Designing a minibinder against PerR

The target is the peroxide-responsive repressor PerR from Thermaceae. The binding site centres on a strand near its C-terminus and takes in the helix before it, along with an earlier helix and strand.

Target sequence: MAKAKERENFRSRLKAVGLRHTLPRERILAYLDRKSIHPTPEELYHGLKKKGYAIGLSTVYLNLQVLRDSGLLWEFKDQKGNTRYDGFTSRHHHLFCLQCGAIEDVLLQELAEFDPEPIRRAVEAMSGWFVEEARLELRGVCPHCQ

Starting binder, 64 residues: VSRSREAGSRRLVTRRERRRLKRTVRRVFRGLDIDVELEFSGNILSATMPDGNVVAFQFRKPAQ

Computed backbone of the complex, before any changes:
């Protein structure tokens, strides 16, 4: 259960994107606010049930879509094609290990040779749309598998 | 800028808009001599490069 101060933080984040504060949305956002967690909808559902929350799988799917469309969550595909979610709390990129399938967060400064910002700006300029973020999903071999 | 409708009522890209955005992104990558495969999920467009690396873009239409 989120503390009163943390509940107000989630309420403010939801209000900023025009979404009503609901318990399912708060609980999903709080779960994803954990560092280096990239659950599928089913993993998130089981994680919430393990915490004792009464929430249906369809409710998890529905709210993940609402939160993704609002820009509060990032959606991506893992190497097996499964849909996964990431909390939208800071700029970071993903490294997928070709050997073990691990997903690691990578900071922009570690990618000095490839910066997606110029591409993000070009897409904004040519499309007339706002590009809120551009993220890299890189393929490699993690330190454990080296 | 206080545009509560834009901030709170972000809408999904339409089929026509997806086609236009794909063409635009493909043109940007072609300018870098990179062919990409493009796929939308919601308002996120993923550009997969030949080496398997991806650049994903989160779109939001301005209110104006």
């Amino acid at each position: 259960m989120a503390k009163a101060k943390e509940r107000e933080n989630f309420r403010s984040r939801l209000k900023a994107v025009g979404l009503r504060h609901t318990l399912p949305r708060e609980r999903i956002l709080a779960y994803l606010d954990r560092k280096s967690i990239h659950p599928t909808p089913e993993e998130l559902y089981h994680g919430l049930k393990k915490k004792g929350y009464a929430i249906g799988l369809s409710t998890v799917y529905l709210n993940l879509q609402v939160l993704r469309d609002s820009g509060l969550l990032w959606e991506f595909k893992d190497q097996k094609g499964n849909t996964r979610y990431d909390g939208f709390t800071s700029r970071h990129h993903h490294l997928f290990c070709l050997q073990c399938g691990a997903i690691e967060d990578v900071l922009l400064q570690e990618l000095a040779e490839f910066d997606p910002e110029p591409i993000r700006r070009a897409v904004e300029a040519m499309s007339g749309w706002f590009v809120e973020e551009a993220r890299l999903e890189l393929r490699g071999v993690c330190p454990h598998c080296q | 800028v206080s545009r509560s409708r834009e901030a709170g009522s972000r809408r999904l890209v339409t089929r026509r808009e997806r086609r236009r955005l794909k063409r635009t992104v493909r043109r940007v990558f072609r300018g870098l001599d990179i062919d990409v495969e493009l796929e939308f999920s919601g308002n996120i467009l993923s550009a997969t490069m030949p080496d398997g690396n991806v650049v994903a873009f989160q779109f939001r239409k301005p209110a104006q």

The binder's third strand pairs with that target strand, while its helix lies against the neighbouring target helix. All structures and binding effects here are computed, and only experiments could confirm them. Each trial changes the binder and is compared with the running best, initially the starting design.

Binder loop residue Ala7 only grazes target Val17 and Gly18. Is A7Y one to keep or toss? Either, as predicted binding is about the same. The tyrosine merely brushes target Phe130, apparently finding no surface to settle on. The starting design stays.

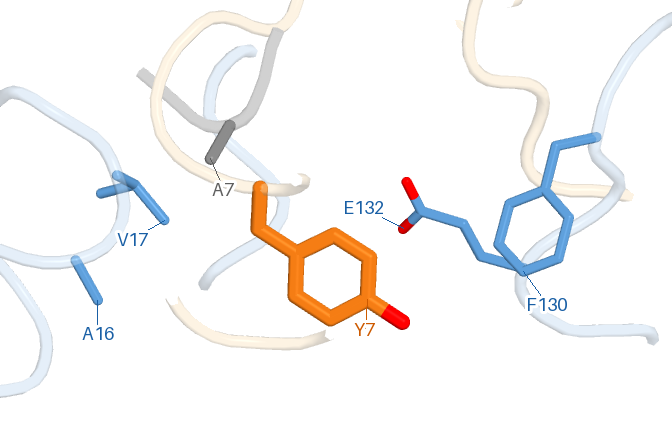
A7Y, with the old side chain gray, the new one orange, and target Ala16, Val17, Phe130 and Glu132 blue. Only one of the repeated predictions is pictured each time, with dashes for its possible hydrogen bonds; the discussion ignores those that don't recur across predictions.

The next trial combines A7Y with R10Y and Q58R. Binder loop residue Arg10 hydrogen-bonds to the backbone of target Ser70 and forms a salt bridge with Glu132, while third-strand Gln58 lies against target Trp74 and Glu132. Does this variant lose affinity? No, it is predicted to gain, and it becomes the running best. Binder Tyr10 rests against target Asp69, Ser70 and Gly71. Binder Arg58 keeps the strand pairing, hydrogen-bonds to the backbones of target Gly71 and Leu73, and forms a salt bridge with Glu133. A long, positive side chain plausibly suits these carbonyls and acids, but no single change can take the credit.

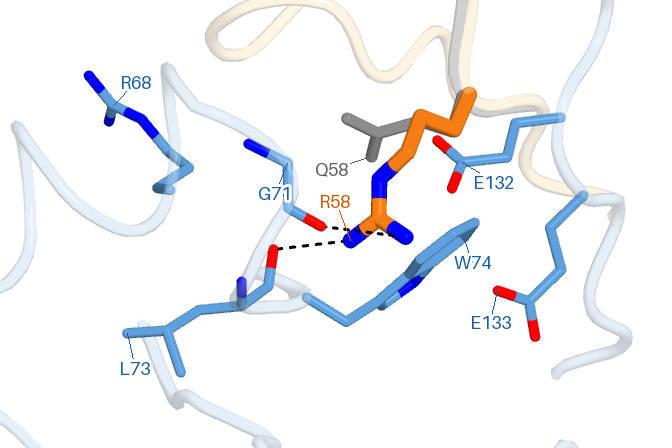
Q58R among target Gly71, Leu73, Trp74, Glu132 and Glu133.

Y10T, V28W and R60Y replace that loop tyrosine, a helix valine touching target Ala122, Val123 and Met126, and a strand arginine salt-bridged to target Glu132. Is the result a weaker or stronger partner? Weaker, the prediction suggests, so all three are dropped. Binder Thr10 scarcely reaches the target, and Tyr60 trades the salt bridge for a hydrogen bond. Binder Trp28 meets target Ile119, which binder Phe29 and Leu32 no longer touch. The large ring may crowd its neighbours, though the effects cannot be separated.

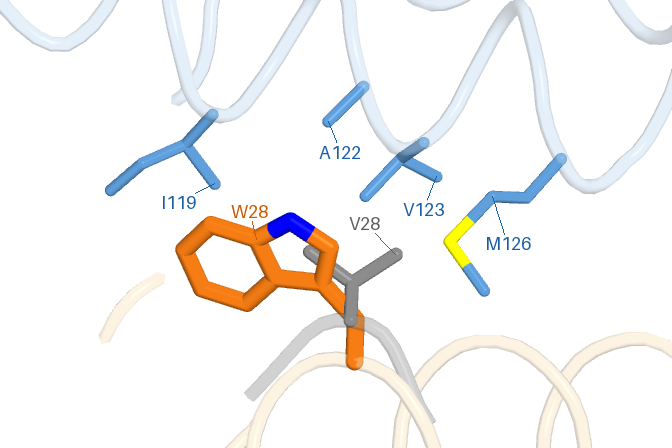
V28W beside target Ile119, Ala122, Val123 and Met126.

Arg27, in the binder's helix, leans on target Met126. After R27E, does binding go down? No, it is computed to stay about level, and the running best stands. The glutamate hardly reaches the methionine, suggesting that neither this contact nor the positive charge matters much.

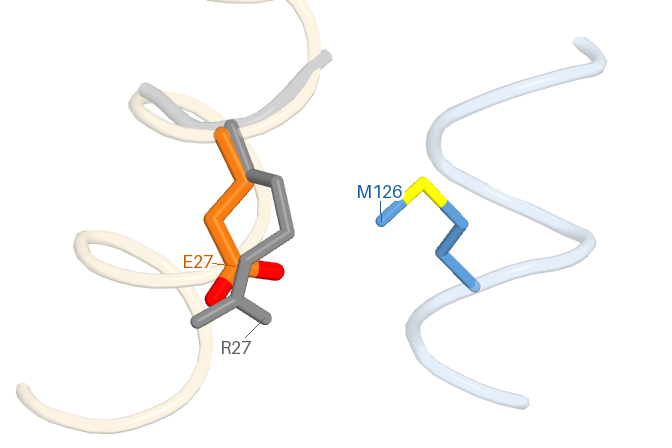
R27E beside target Met126.

Thr24, in the same helix, touches target Met126 and Ser127. Should T24R be kept or tossed? Either would do for predicted binding, so threonine stays. Arginine holds both contacts and adds a hydrogen bond to the backbone of target Ser127, but binder Leu32 leaves target Ile119. Gain and loss may cancel.

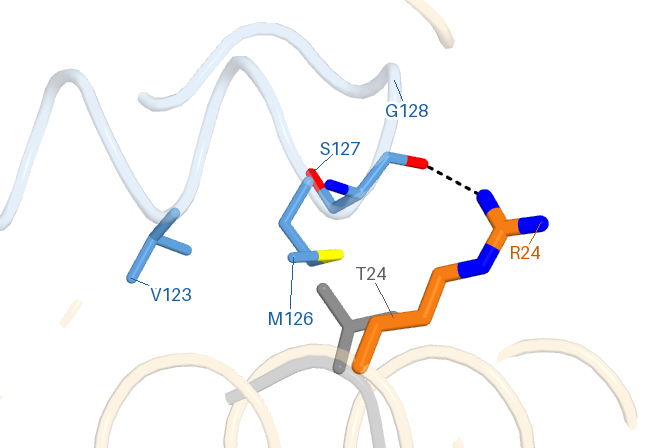
T24R near target Val123, Met126, Ser127 and Gly128.

Binder loop residue Arg11 just skims target Trp129. Does R11Q cost affinity? No, modelled affinity is roughly preserved, and the running best is unchanged. Glutamine makes no lasting target contact, and there was probably little to lose.

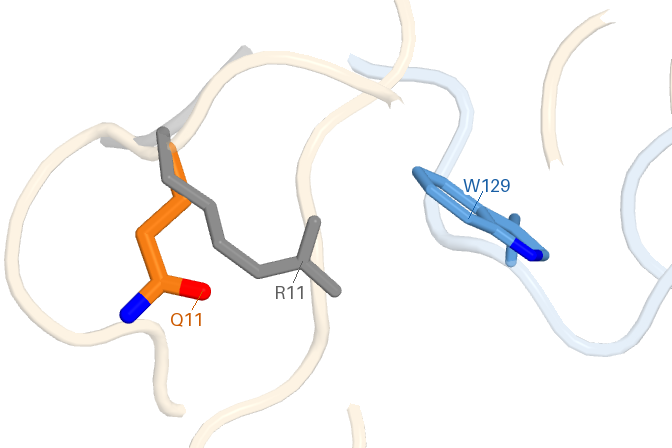
R11Q near target Trp129.

Phe57, on the binder's third strand, sits among target Ile119, Val123, Val131 and Ala134. Does F57L make a weaker or stronger partner? Neither, by the prediction, and phenylalanine stays. Leucine keeps only target Val131 and Ala134, and binder Val55 loses target Leu136. A smaller hydrophobic side chain seems sufficient, despite the thinner packing.

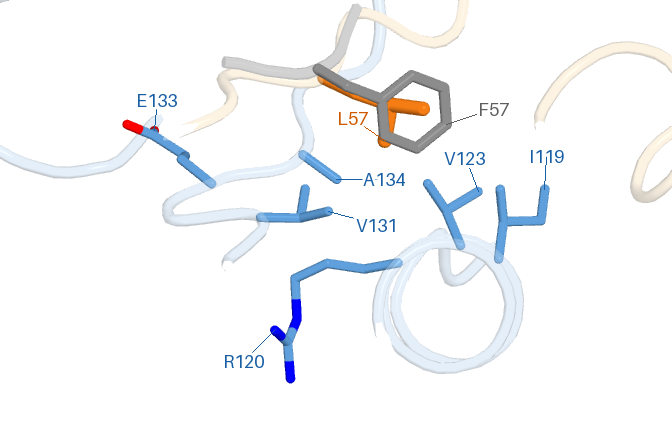
F57L among target Ile119, Val123, Val131 and Ala134.

Leu21, in the binder's helix, rests against target Trp129. Does binding fall with L21I? No, it is predicted to rise, and the change is carried forward. Isoleucine touches the same tryptophan, while binder Lys61 leaves it and binder Tyr7 settles against target Leu19, Asp69 and Ser70. The different branching may shift how the binder sits, but the local contacts do not explain the gain.

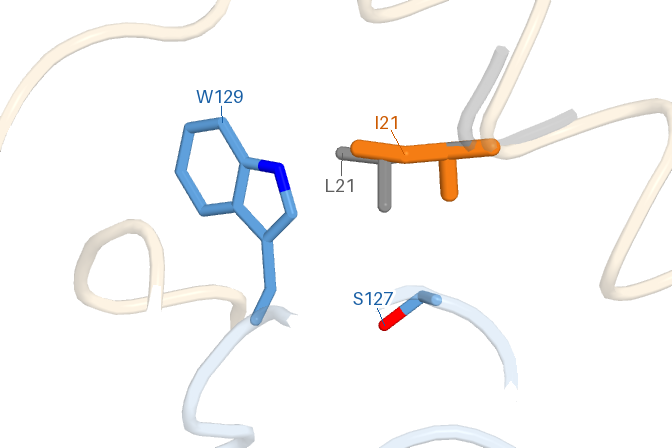
L21I beside target Ser127 and Trp129.

Binder Arg58 now touches target Gly71 and Trp74 and hydrogen-bonds to the backbone of Leu73. Keep or toss R58Y? Toss, because predicted binding is far worse. Tyrosine preserves the strand pairing and the tryptophan contact, but turns to target Glu75, Glu133 and Arg135. Binder Tyr7 also loses its new contacts. The ring probably cannot replace arginine's hold on the target loop around Leu73.

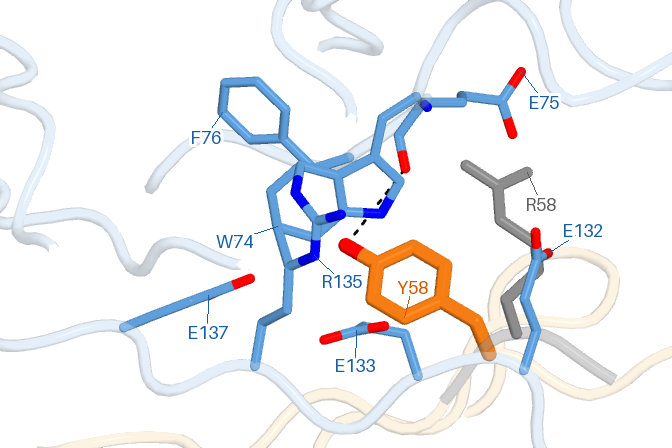
R58Y among target Trp74, Glu75, Glu133 and Arg135.

Binder loop residue Val13 lies against target Trp129. Is affinity lost with V13P? No, computed affinity improves, and proline joins the running best. It touches the same tryptophan. Elsewhere, binder Asn43 gains a hydrogen bond to the backbone of target Asp69 and binder Ile44 meets target Arg68, though binder Ala56 leaves target Trp74. Proline sits well against aromatic rings and may stiffen the loop in a useful shape.

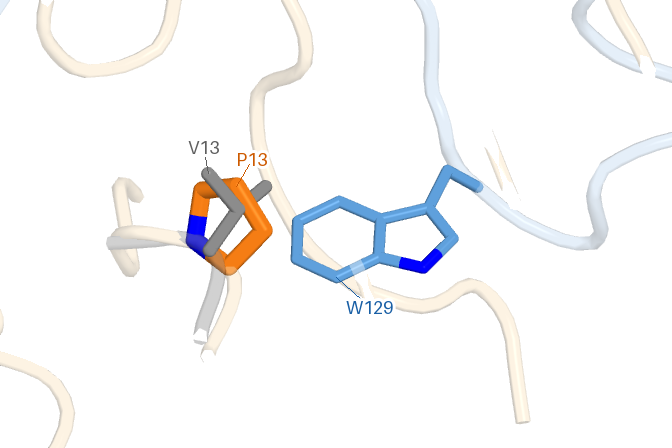
V13P beside target Trp129.

Val55, on the binder's third strand, contacts target Leu136. Is the V55G variant weaker or stronger? Weaker, as modelled, so it is discarded. Glycine leaves that leucine almost untouched, binder Gly52 loses its hydrogen bond to target Arg139, and binder Phe57 loses target Val123. Removing the side chain likely both empties a hydrophobic spot and loosens the strand.

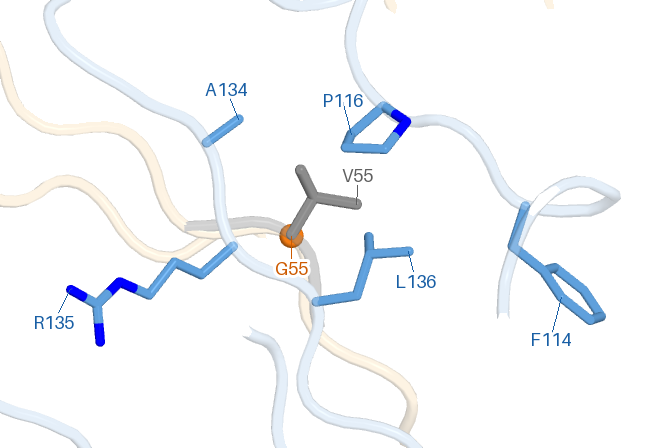
V55G near target Pro116, Arg135 and Leu136.

Does binding drop if V55M replaces that same valine against target Leu136? No, it is expected to hold about level, and valine stays. Methionine keeps the contact and also reaches target Pro116 and Ile119. The cost of ordering a flexible side chain may offset the extra reach.

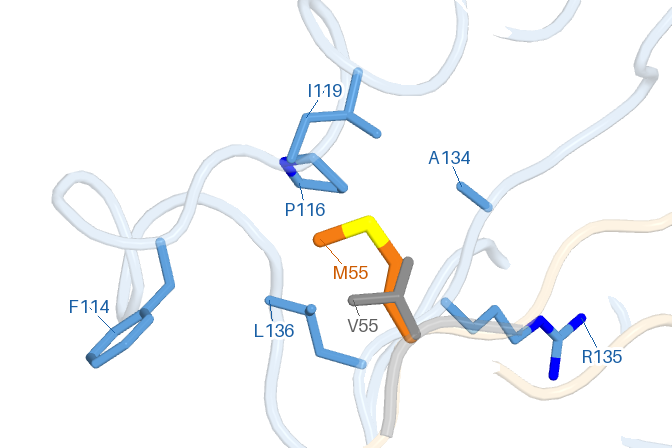
V55M among target Pro116, Ile119 and Leu136.

L12H, F59T and A63H come together. Binder loop residue Leu12 touches target Asp69, and third-strand Phe59 nestles among target Val123, Trp129 and Val131. Ala63, in the binder's tail, touches target Phe130 and shares a backbone hydrogen bond with Gly128. Keep or toss the set? Toss, since computed binding worsens greatly. Binder His12 adds a hydrogen bond to target Asp69, but binder Thr59 retains only glancing contacts and His63 has no stable ones. Losing the phenyl ring is a plausible cause, though this trial does not isolate it.

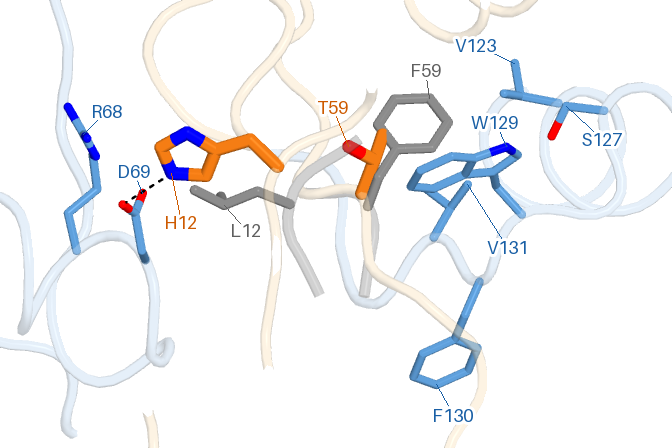
F59T and L12H with target Asp69, Val123, Trp129 and Val131.

Back in the binder's helix, Thr24 meets target Met126 and Ser127. Does T24V lose affinity? No, predicted affinity is much the same, so the running best stands. The similarly shaped valine keeps both contacts, and binder Arg20 gains a hydrogen bond to the backbone of target Ser127. Threonine's hydroxyl appears dispensable.

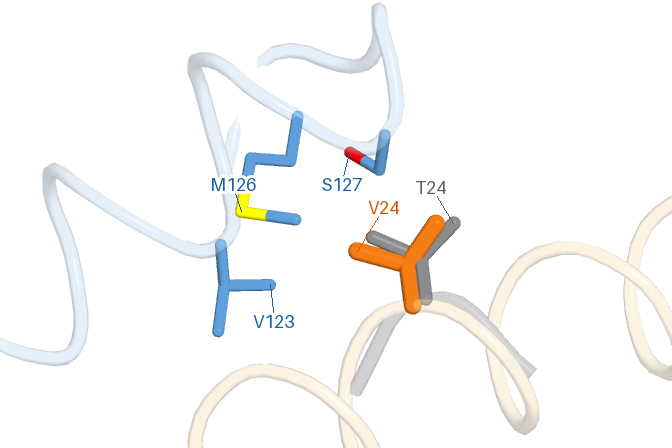
T24V beside target Val123, Met126 and Ser127.

Binder Ala63 holds the tail against target Gly128 and Phe130. Does A63R weaken or strengthen the partnership? Apparently neither in the prediction, and alanine remains. Arginine keeps those contacts, reaches target Trp129 and hydrogen-bonds to the backbone of Glu124. Added contacts at a mobile chain end may be worth little.

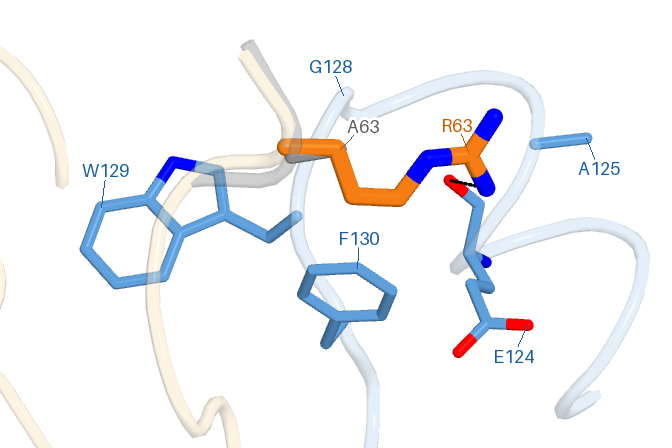
A63R near target Glu124, Gly128, Trp129 and Phe130.

R58N, P62A and A63G alter the binder's third strand and that tail alanine. Binder Arg58 now bonds to the backbones of target Arg68 and Leu73 and pairs with the charge of Glu132, while binder Pro62 touches target Trp129. Does binding go down? Yes, it is predicted to fall sharply, and the set is dropped. Binder Asn58 still touches target Trp74 but loses those bonds and the salt bridge, while binder Ala62 and Gly63 largely let go. Shorter reach and a floppier tail could both contribute.

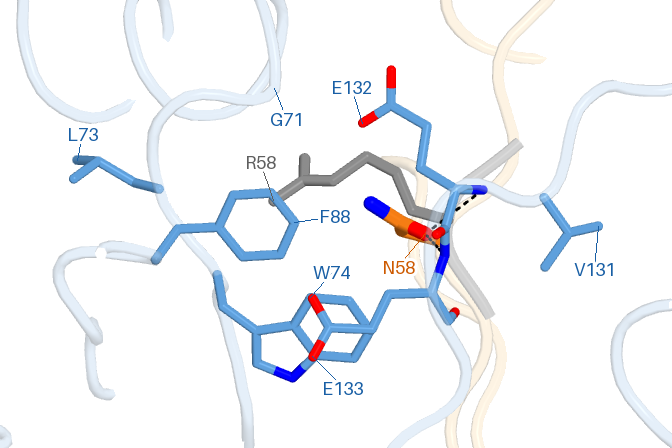
R58N among target Leu73, Trp74, Glu132 and Glu133.

F59Y adds a hydroxyl to the binder ring lying among target Val123, Trp129 and Val131. Keep or toss? Toss, as modelled binding worsens. Tyrosine loses target Val123 while keeping the others, suggesting that a polar tip fits this hydrophobic patch poorly.

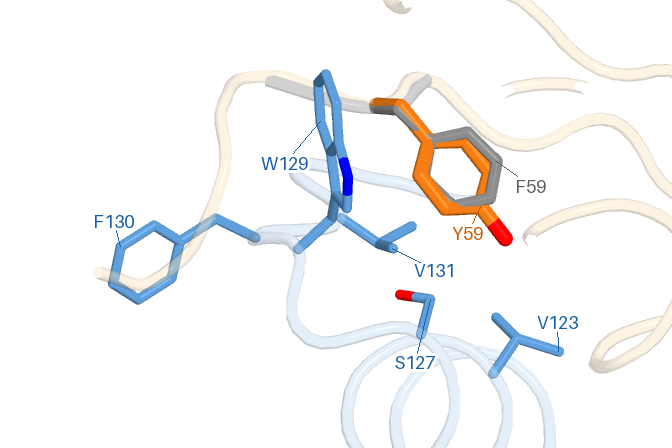
F59Y among target Val123, Trp129 and Val131.

Ala56, on the binder's third strand, pairs through its backbone with target Arg135. Does A56W lose affinity? Yes, the predicted loss is large, and alanine stays. Tryptophan keeps the pairing, touches target Trp74, Phe76 and Lys77, and hydrogen-bonds to Glu137, while binder Phe57 loses target Arg120. The contacts alone do not explain the loss, though the bulk may strain the fit between the strands.

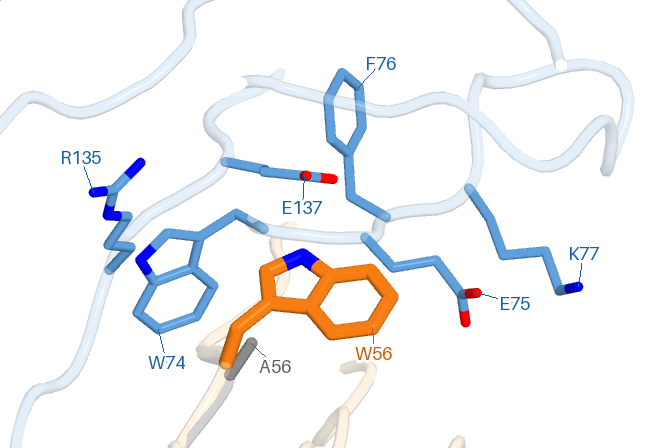
A56W among target Trp74, Phe76, Lys77, Arg135 and Glu137.

The best design overall carries A7Y, R10Y, V13P, L21I and Q58R. It is predicted to be far better than the start, and its interface is modelled with confidence.

Final sequence: VSRSREYGSYRLPTRRERRRIKRTVRRVFRGLDIDVELEFSGNILSATMPDGNVVAFRFRKPAQ

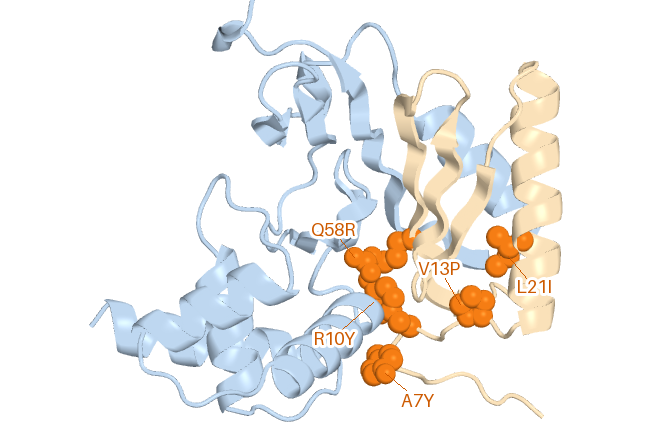
The final complex, with the target pale blue, the binder pale orange and the changed side chains as orange spheres.

The predictions favor a binder whose third strand pairs with the target from Phe130 to Arg139. Along that strand they prefer a hydrophobic side chain at binder position 55 (valine or methionine), alanine over tryptophan at 56, phenylalanine or leucine at 57, and phenylalanine at 59. Position 58 does best with arginine, which can reach both the backbone around target Leu73 and the nearby glutamates.

Away from the strand, they favor binder Pro13 and Ile21 against target Trp129. Binder Tyr7 and Tyr10 cover the region around target Ser70, though their separate value is unproven. Binder positions 11, 24, 27 and 63 tolerate the single changes tried, without predicted gain. The things to avoid are glycine at 55, great bulk at 56, a polar group at 59 and giving up arginine at 58, even where the replacement makes new contacts.